Designing a minibinder against bleomycin resistance protein

A phenylalanine projects from a loop of the target, bleomycin resistance protein, toward the strands of a 92-residue minibinder. A second phenylalanine, an arginine and loop prolines share the site. The structures and binding effects described here all come from computation rather than measurement.

The target's sequence: MSLGTITPIPRSFDEAKTREFYVGFLGFKVDWEHRFEEGTPLYMQVSKDGCVLHITEHFGDCSPGAAVRIVASDVDAYQAELIAKQYKHSRPGVEDMPWGSREMSIKDPSGNRLTFFSNSPEISS

The starting binder: GLDRAFERAEELLIEARNSPDGLYNESVIFEKDGVEYELGVYAILNDDDDLDDKTYILDSVPAADKGSAEHKTKSFDTVDDALAWARENVFN

Here is the predicted structure of the unmutated complex.
């Protein structure tokens, strides 16, 4: 018996801003969307490569201000891709962390924090 | 009544505006027409170097049916805009 990957469920408080951020900026795609009926809260899956998130408008699915760490094969390359988009609400940088990773921390429009990280060979050795 | 709940929401939004925290998170429980509601009052600090650069969020739902079509949420750049919306859409 083994457990699989996890799917974080961050809150969304503004659908248009959330789509602009995850799809337009971060390059995620929307895999599917769900409402129990018209006018009820949105729940959707977004993904990029092997990273899957569930974005929820449902009150109580997750407290505001979720934090997730997402492994990136090359966080510097991803940062360069994001900077090239000239997104006016965020220009993230990459930092070397004392625990041996290079990290790029970004807040989404609903107060969730995404930390993309790659282990630095020079620091982790 | 609704007037007291609105005053409480105003107090929380003013507290959120003054908060140095990256996330402010409180709520108001109130009753309207025999139904209990929860109003989430949140604030996100957008820029650590500018305490005036915040996004305010109001998140209202019937307490007994949080998946309801009466669920209302909206974000705002100022407390005054949040209060105006709350008066029209939450405490009406």
């Amino acid at each position: 018996m083994s457990l699989g990957t996890i799917t974080p469920i961050p809150r969304s408080f503004d659908e248009a801003k959330t789509r602009e951020f995850y799809v337009g900026f971060l390059g995620f795609k929307v895999d599917w969307e769900h409402r129990f009926e018209e006018g009820t809260p949105l729940y959707m899956q977004v993904s990029k490569d092997g990273c899957v998130l569930h974005i929820t408008e449902h009150f109580g699915d997750c407290s505001p201000g979720a934090a997730v760490r997402i492994v990136a094969s090359d966080v510097d390359a991803y940062q360069a891709e994001l900077i090239a988009k000239q997104y006016k609400h965020s220009r993230p940088g990459v930092e070397d962390m004392p625990w041996g990773s290079r990290e790029m921390s970004i807040k989404d429009p609903s107060g969730n924090r995404l930390t993309f990280f790659s282990n630095s060979p020079e620091i982790s050795s | 009544g609704l007037d007291r709940a609105f005053e409480r929401a105003e107090e929380l939004l003013i507290e959120a505006r003054n908060s140095p925290d990256g996330l402010y998170n409180e709520s108001v429980i109130f009753e309207k027409d025999g139904v209990e509601y929860e109003l989430g009052v949140y604030a996100i600090l957008n820029d650590d170097d500018d305490l005036d650069d915040k996004t305010y969020i109001l998140d209202s739902v019937p307490a007994a049916d949080k998946g309801s079509a009466e669920h209302k949420t909206k974000s705002f750049d100022t407390v005054d805009d949040a209060l105006a919306w709350a008066r029209e859409n939450v405490f009406n």

Each variant makes one substitution in the best binder so far, called the incumbent, and is compared with it.

The binder's Ser68, in a loop, only grazes the target's Thr40 and Pro41. Is predicted binding better after S68M, or not? It is worse, and serine stays. The variant cannot be placed reliably on the target, so its contacts offer no explanation.

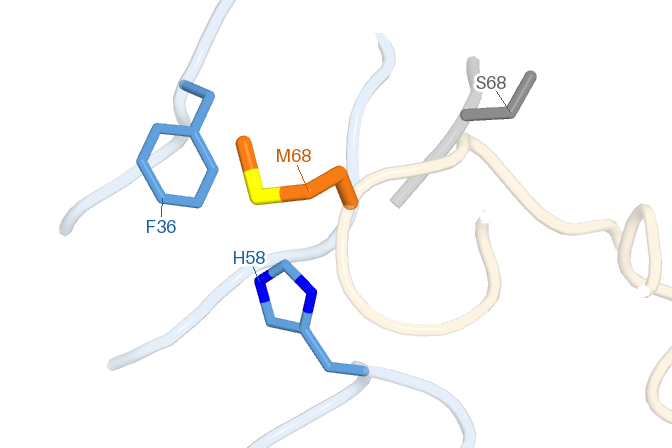
S68M is overlaid on the earlier design's pose near target Phe36 and His58, with the old side chain gray, the new one orange and target residues blue. Throughout, dashed lines are the polar contacts of just the one model drawn; the text follows the consensus of the predictions, so the two can differ.

On the binder's first strand, Asn25 brushes the target's Pro64. Is N25I likely to hurt the interaction? No, it is predicted to stay about the same, and the incumbent stands. Isoleucine settles against the proline ring, a reasonable nonpolar pairing that brings no clear benefit here.

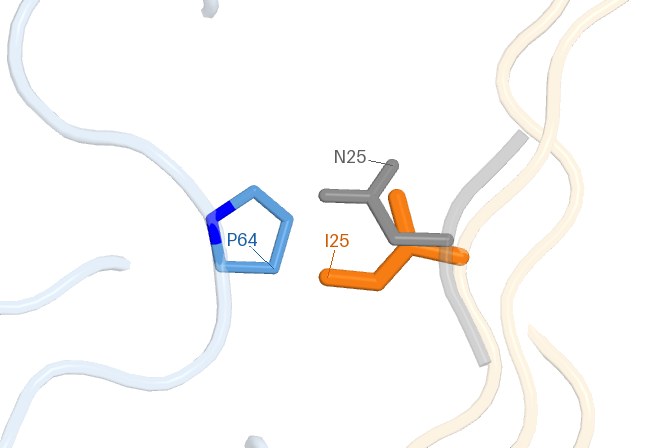
N25I is shown beside target Pro64.

Glu38, on the binder's second strand, rests against the target's Phe59. Will the target be bound less tightly after E38F? No, about equally tightly in the prediction, so glutamate remains. The new ring only skims Phe59, suggesting that no useful aromatic stack forms.

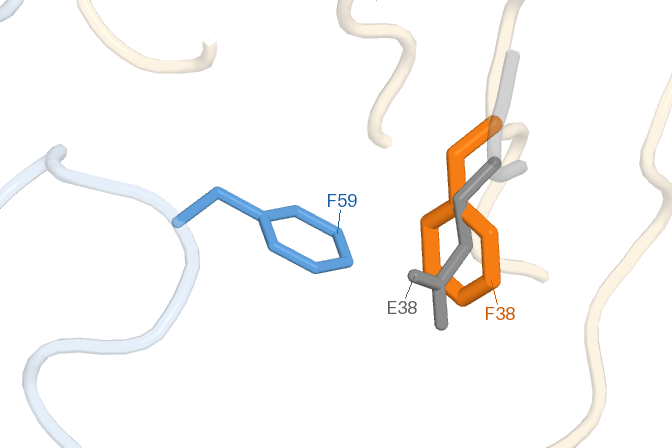
E38F is shown with target Phe59.

The binder's loop residue His71 lies against the target's Pro41. How does H71E compare with the incumbent in predicted affinity? It falls short and is set aside. Glutamate forms a salt bridge with the target's Arg11, but that may not repay the lost proline contact and the cost of drawing a charge out of water.

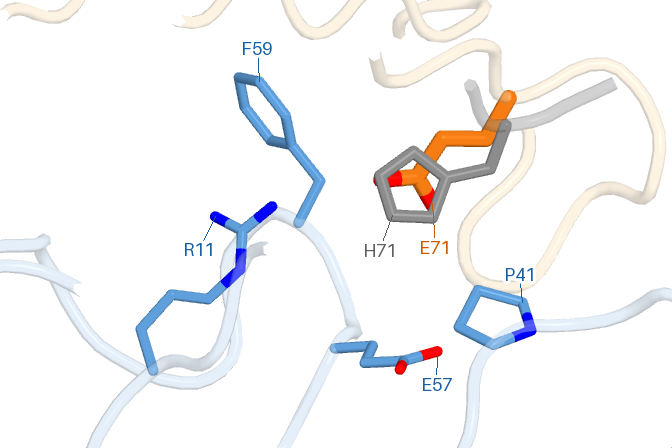
H71E appears among target Arg11, Pro41, Glu57 and Phe59.

Nearby, the binder's Gly67 makes only faint contact with the target's Thr40, Pro41 and His58. Is binding better after G67H, or not? Better, yes, by prediction, and this variant becomes the incumbent. Histidine presses against the target's Phe36 and His58 and hydrogen-bonds to the latter, apparently using surface that glycine cannot reach without a side chain.

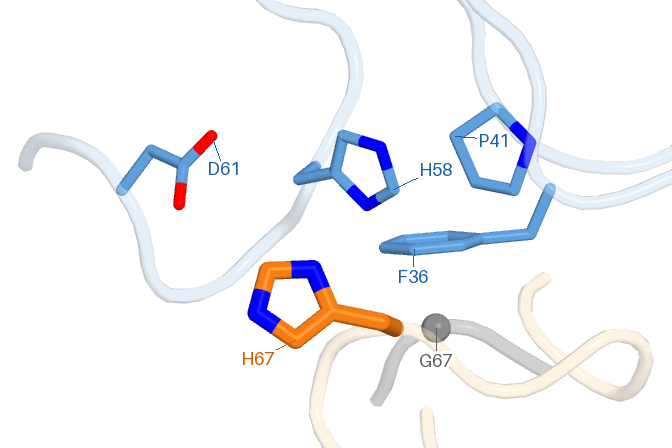
G67H is drawn with target Phe36, Pro41, His58 and Asp61.

Is H71Y, which enlarges the binder's ring resting on the target's Pro41, likely to hurt the interaction? Yes, the predicted loss is large, and His71 stays. Tyrosine keeps the proline contact and both touches and hydrogen-bonds to the target's Glu57. These contacts do not explain the loss, though the larger ring may fit awkwardly.

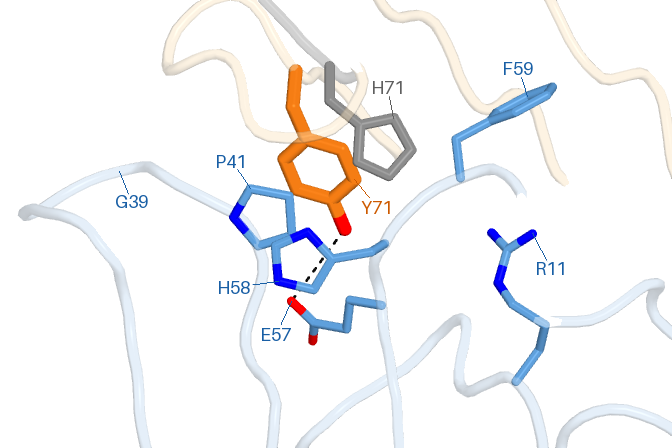
H71Y appears among target Arg11, Pro41, Glu57, His58 and Phe59.

In the incumbent carrying His67, Asn25 now sits against the target's Pro64. Will the target be bound less tightly after N25I in this setting? No, it is predicted to be bound more tightly, and the substitution is carried forward. Isoleucine keeps the proline contact. The binder's His67 meets the target's Gly60 and moves its hydrogen bond from His58 to Asp61, while the binder's His71 reaches the target's His58. Since the same substitution is neutral in the starting binder, its value seems to depend on how this loop is seated.

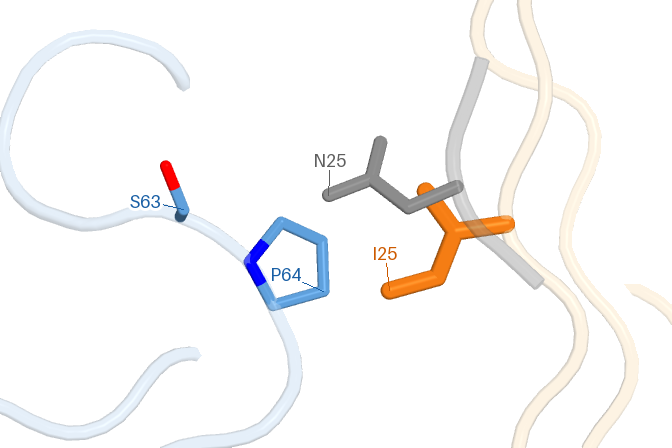
N25I is shown with target Ser63 and Pro64.

Ile57, on the binder's third strand, leans on the target's Phe13. How does I57L compare with the incumbent in computed affinity? It falls far short, so isoleucine stays. Leucine touches the target's Phe13 and Ser110, but amid other shifts the binder's Ile25 loses the target's Pro64, and the binder's Lys66 and His67 let go of the target's Gly60. Merely moving a side-chain branch may unsettle the wider fit.

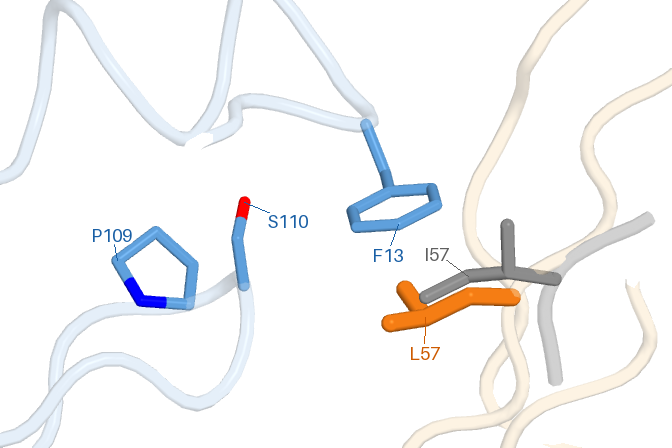
I57L is drawn beside target Phe13, Pro109 and Ser110.

Ile44, on the binder's second strand, covers the target's Ser110 and Gly111. Is predicted binding better after I44F, or not? It is essentially unchanged, and the incumbent stands. Phenylalanine covers the same residues. Changes elsewhere may cancel out: the binder's Asp48 gains a salt bridge with the target's Arg113, for example, while the binder's loop loses contacts with the target's Gly60 and Asp61.

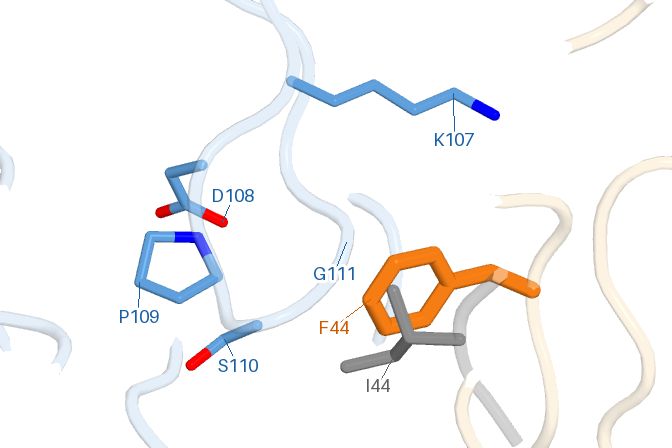
I44F appears alongside target Lys107 through Gly111.

On the binder's fourth strand, Ser75 hydrogen-bonds to the target's Asp14. Is S75T likely to hurt the interaction? No, it is expected to help, and Thr75 joins the incumbent. Threonine trades that bond for contact with the target's Phe13. Its extra methyl group against the ring is plausibly worth more than a hydrogen bond for which water competes.

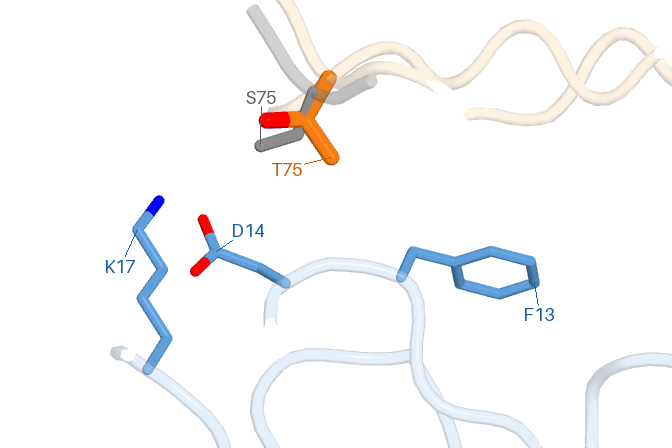
S75T is shown with target Phe13, Asp14 and Lys17.

Val61, on the binder's third strand, touches the target's Phe59. Will the target be bound less tightly after V61F? Yes, far less tightly in the model, and valine remains. The new ring still meets Phe59, but the binder's Glu38 and Asp59 lose contact with that residue, and Ile25 leaves the target's Pro64. The added bulk probably pushes its neighbours off the target.

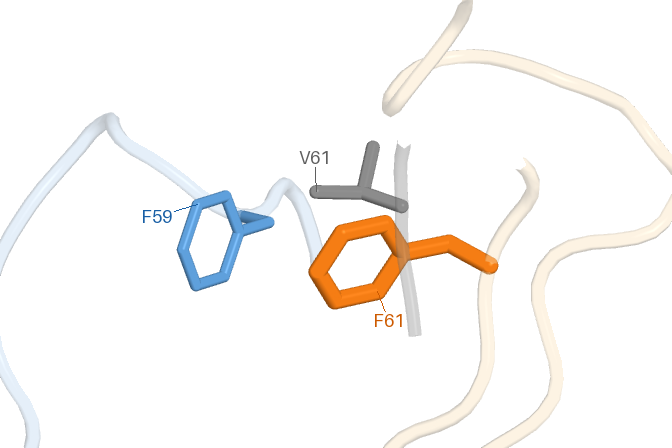
V61F is drawn next to target Phe59.

The binder's Ile57 still rests on the target's Phe13. How does the aromatic variant I57F compare with the incumbent? Its predicted affinity is much lower, and it is dropped. Like leucine, phenylalanine touches the target's Phe13 and Ser110, and again the binder loses Ile25's contact with the target's Pro64 and Lys66's backbone bond to the target's Gly60. Both results suggest that this position needs isoleucine's shape as well as its nonpolar character.

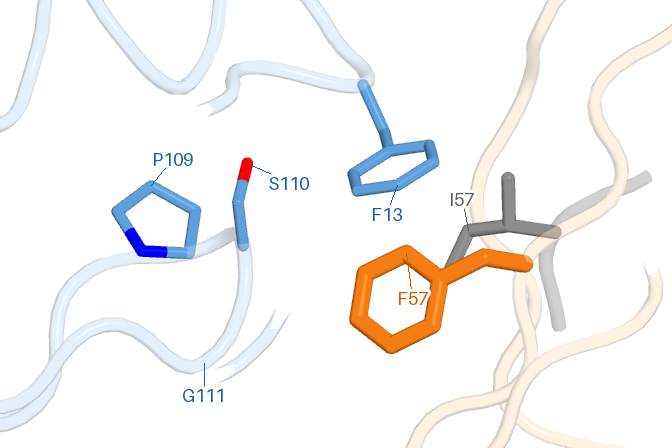
I57F appears with target Phe13, Pro109, Ser110 and Gly111.

Asp59, on the binder's third strand, forms a salt bridge with the target's Arg11 and touches the target's Phe59. Is predicted binding better after D59R, or not? It is much worse, so aspartate stays. No trustworthy arrangement of the complex emerges, but replacing an attractive charge pair with two positive charges is a likely cause.

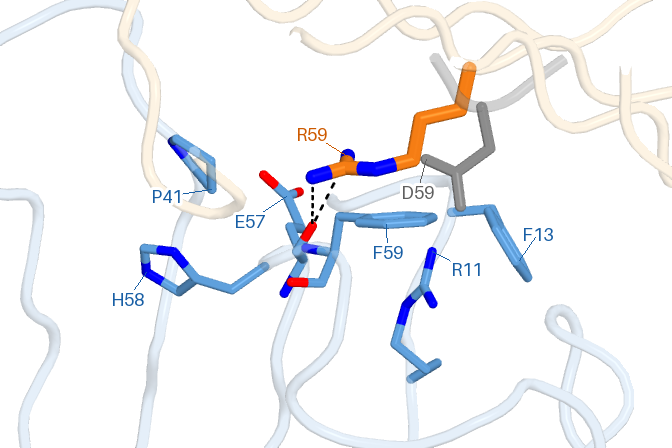
D59R is shown with target Arg11, Phe13, Pro41, Glu57, His58 and Phe59.

Leu45, on the binder's second strand, makes a backbone hydrogen bond to the target's Lys107. Is L45E likely to hurt the interaction? No, the modelled interaction stays about the same, and leucine is retained. The bond survives, presumably because it does not depend on the binder's side chain. A new salt bridge from the binder's Asp48 to the same lysine brings no evident gain.

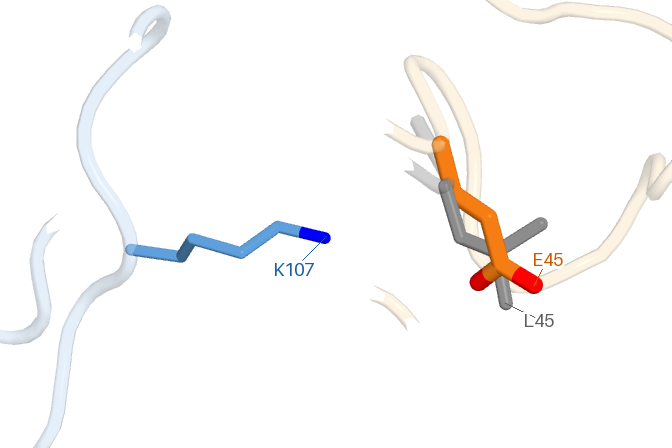
L45E is drawn beside target Lys107.

The binder's His67 lies against the target's His58 and Gly60 and hydrogen-bonds to its Asp61. Will the target be bound less tightly after H67G? Yes, the predicted weakening is large, and histidine is kept. Glycine makes no lasting contact, and the binder's Lys66 loses its backbone bond to Gly60. Histidine thus appears both to grip the target and to steady its own loop.

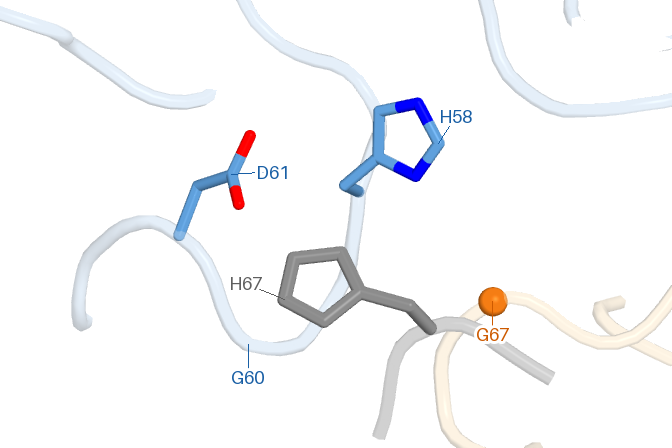
H67G appears with target His58, Gly60 and Asp61.

Tyr42, on the binder's second strand, spans the target's Phe13 and Pro64. How does Y42I compare with the incumbent in expected affinity? It falls short, and tyrosine stays. Isoleucine keeps Phe13 but loses Pro64, probably because it lacks the ring's reach.

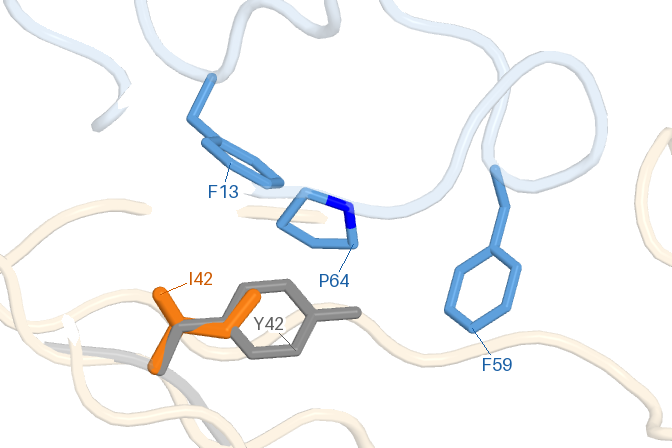
Y42I is shown with target Phe13, Phe59 and Pro64.

The binder's His71 now touches the target's Pro41, His58 and Phe59. Is binding better after H71Q, or not? Better, yes, in the prediction, and glutamine is adopted. It keeps contact with Phe59 and hydrogen-bonds to the target's backbone at Glu57 and Phe59. A slim, neutral amide can donate hydrogen bonds as well as accept them, which may explain why it suits this spot better than charged glutamate or bulky tyrosine.

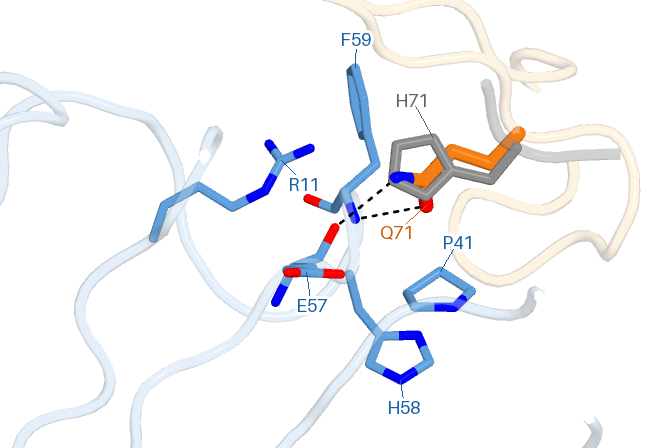
H71Q is drawn among target Arg11, Pro41, Glu57, His58 and Phe59.

The best design overall carries N25I+G67H+H71Q+S75T. Its interface is modelled with confidence, and it is predicted to bind far better than the starting binder.

Its sequence: GLDRAFERAEELLIEARNSPDGLYIESVIFEKDGVEYELGVYAILNDDDDLDDKTYILDSVPAADKHSAEQKTKTFDTVDDALAWARENVFN

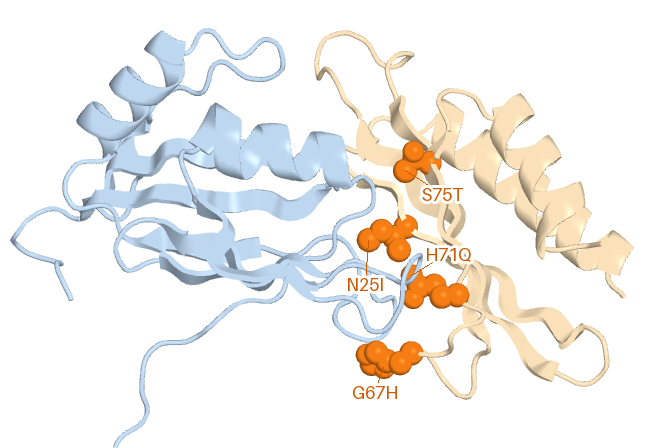
The final complex is shown with the target pale blue, the binder pale orange and the side chains that differ from the start as orange spheres.

Against this target, the predictions favor closely fitted packing around its Phe13, Phe59 and Pro64. On the binder, that means the beta-branched Ile57, Thr73 and Thr75 against the first phenylalanine, a small Val61 against the second, nonpolar Leu23 and Ile25 against the proline, and an aromatic Tyr42 reaching from the target's Phe13 to its Pro64. They also favor an acidic residue at binder position 59 facing the target's Arg11, and a binder loop that hydrogen-bonds along the target's Glu57 to Asp61 through His67, Gln71 and the backbone of Lys66.

Binder positions 38, 44 and 45 tolerate the substitutions tried but gain nothing from them. The predictions argue against reshaping the binder's Ile57, enlarging Val61, shortening Tyr42, reversing the charge of Asp59, removing the side chain at 67, or placing methionine at 68 or glutamate or tyrosine at 71. An added contact appears to help only when the rest of the interface stays well seated.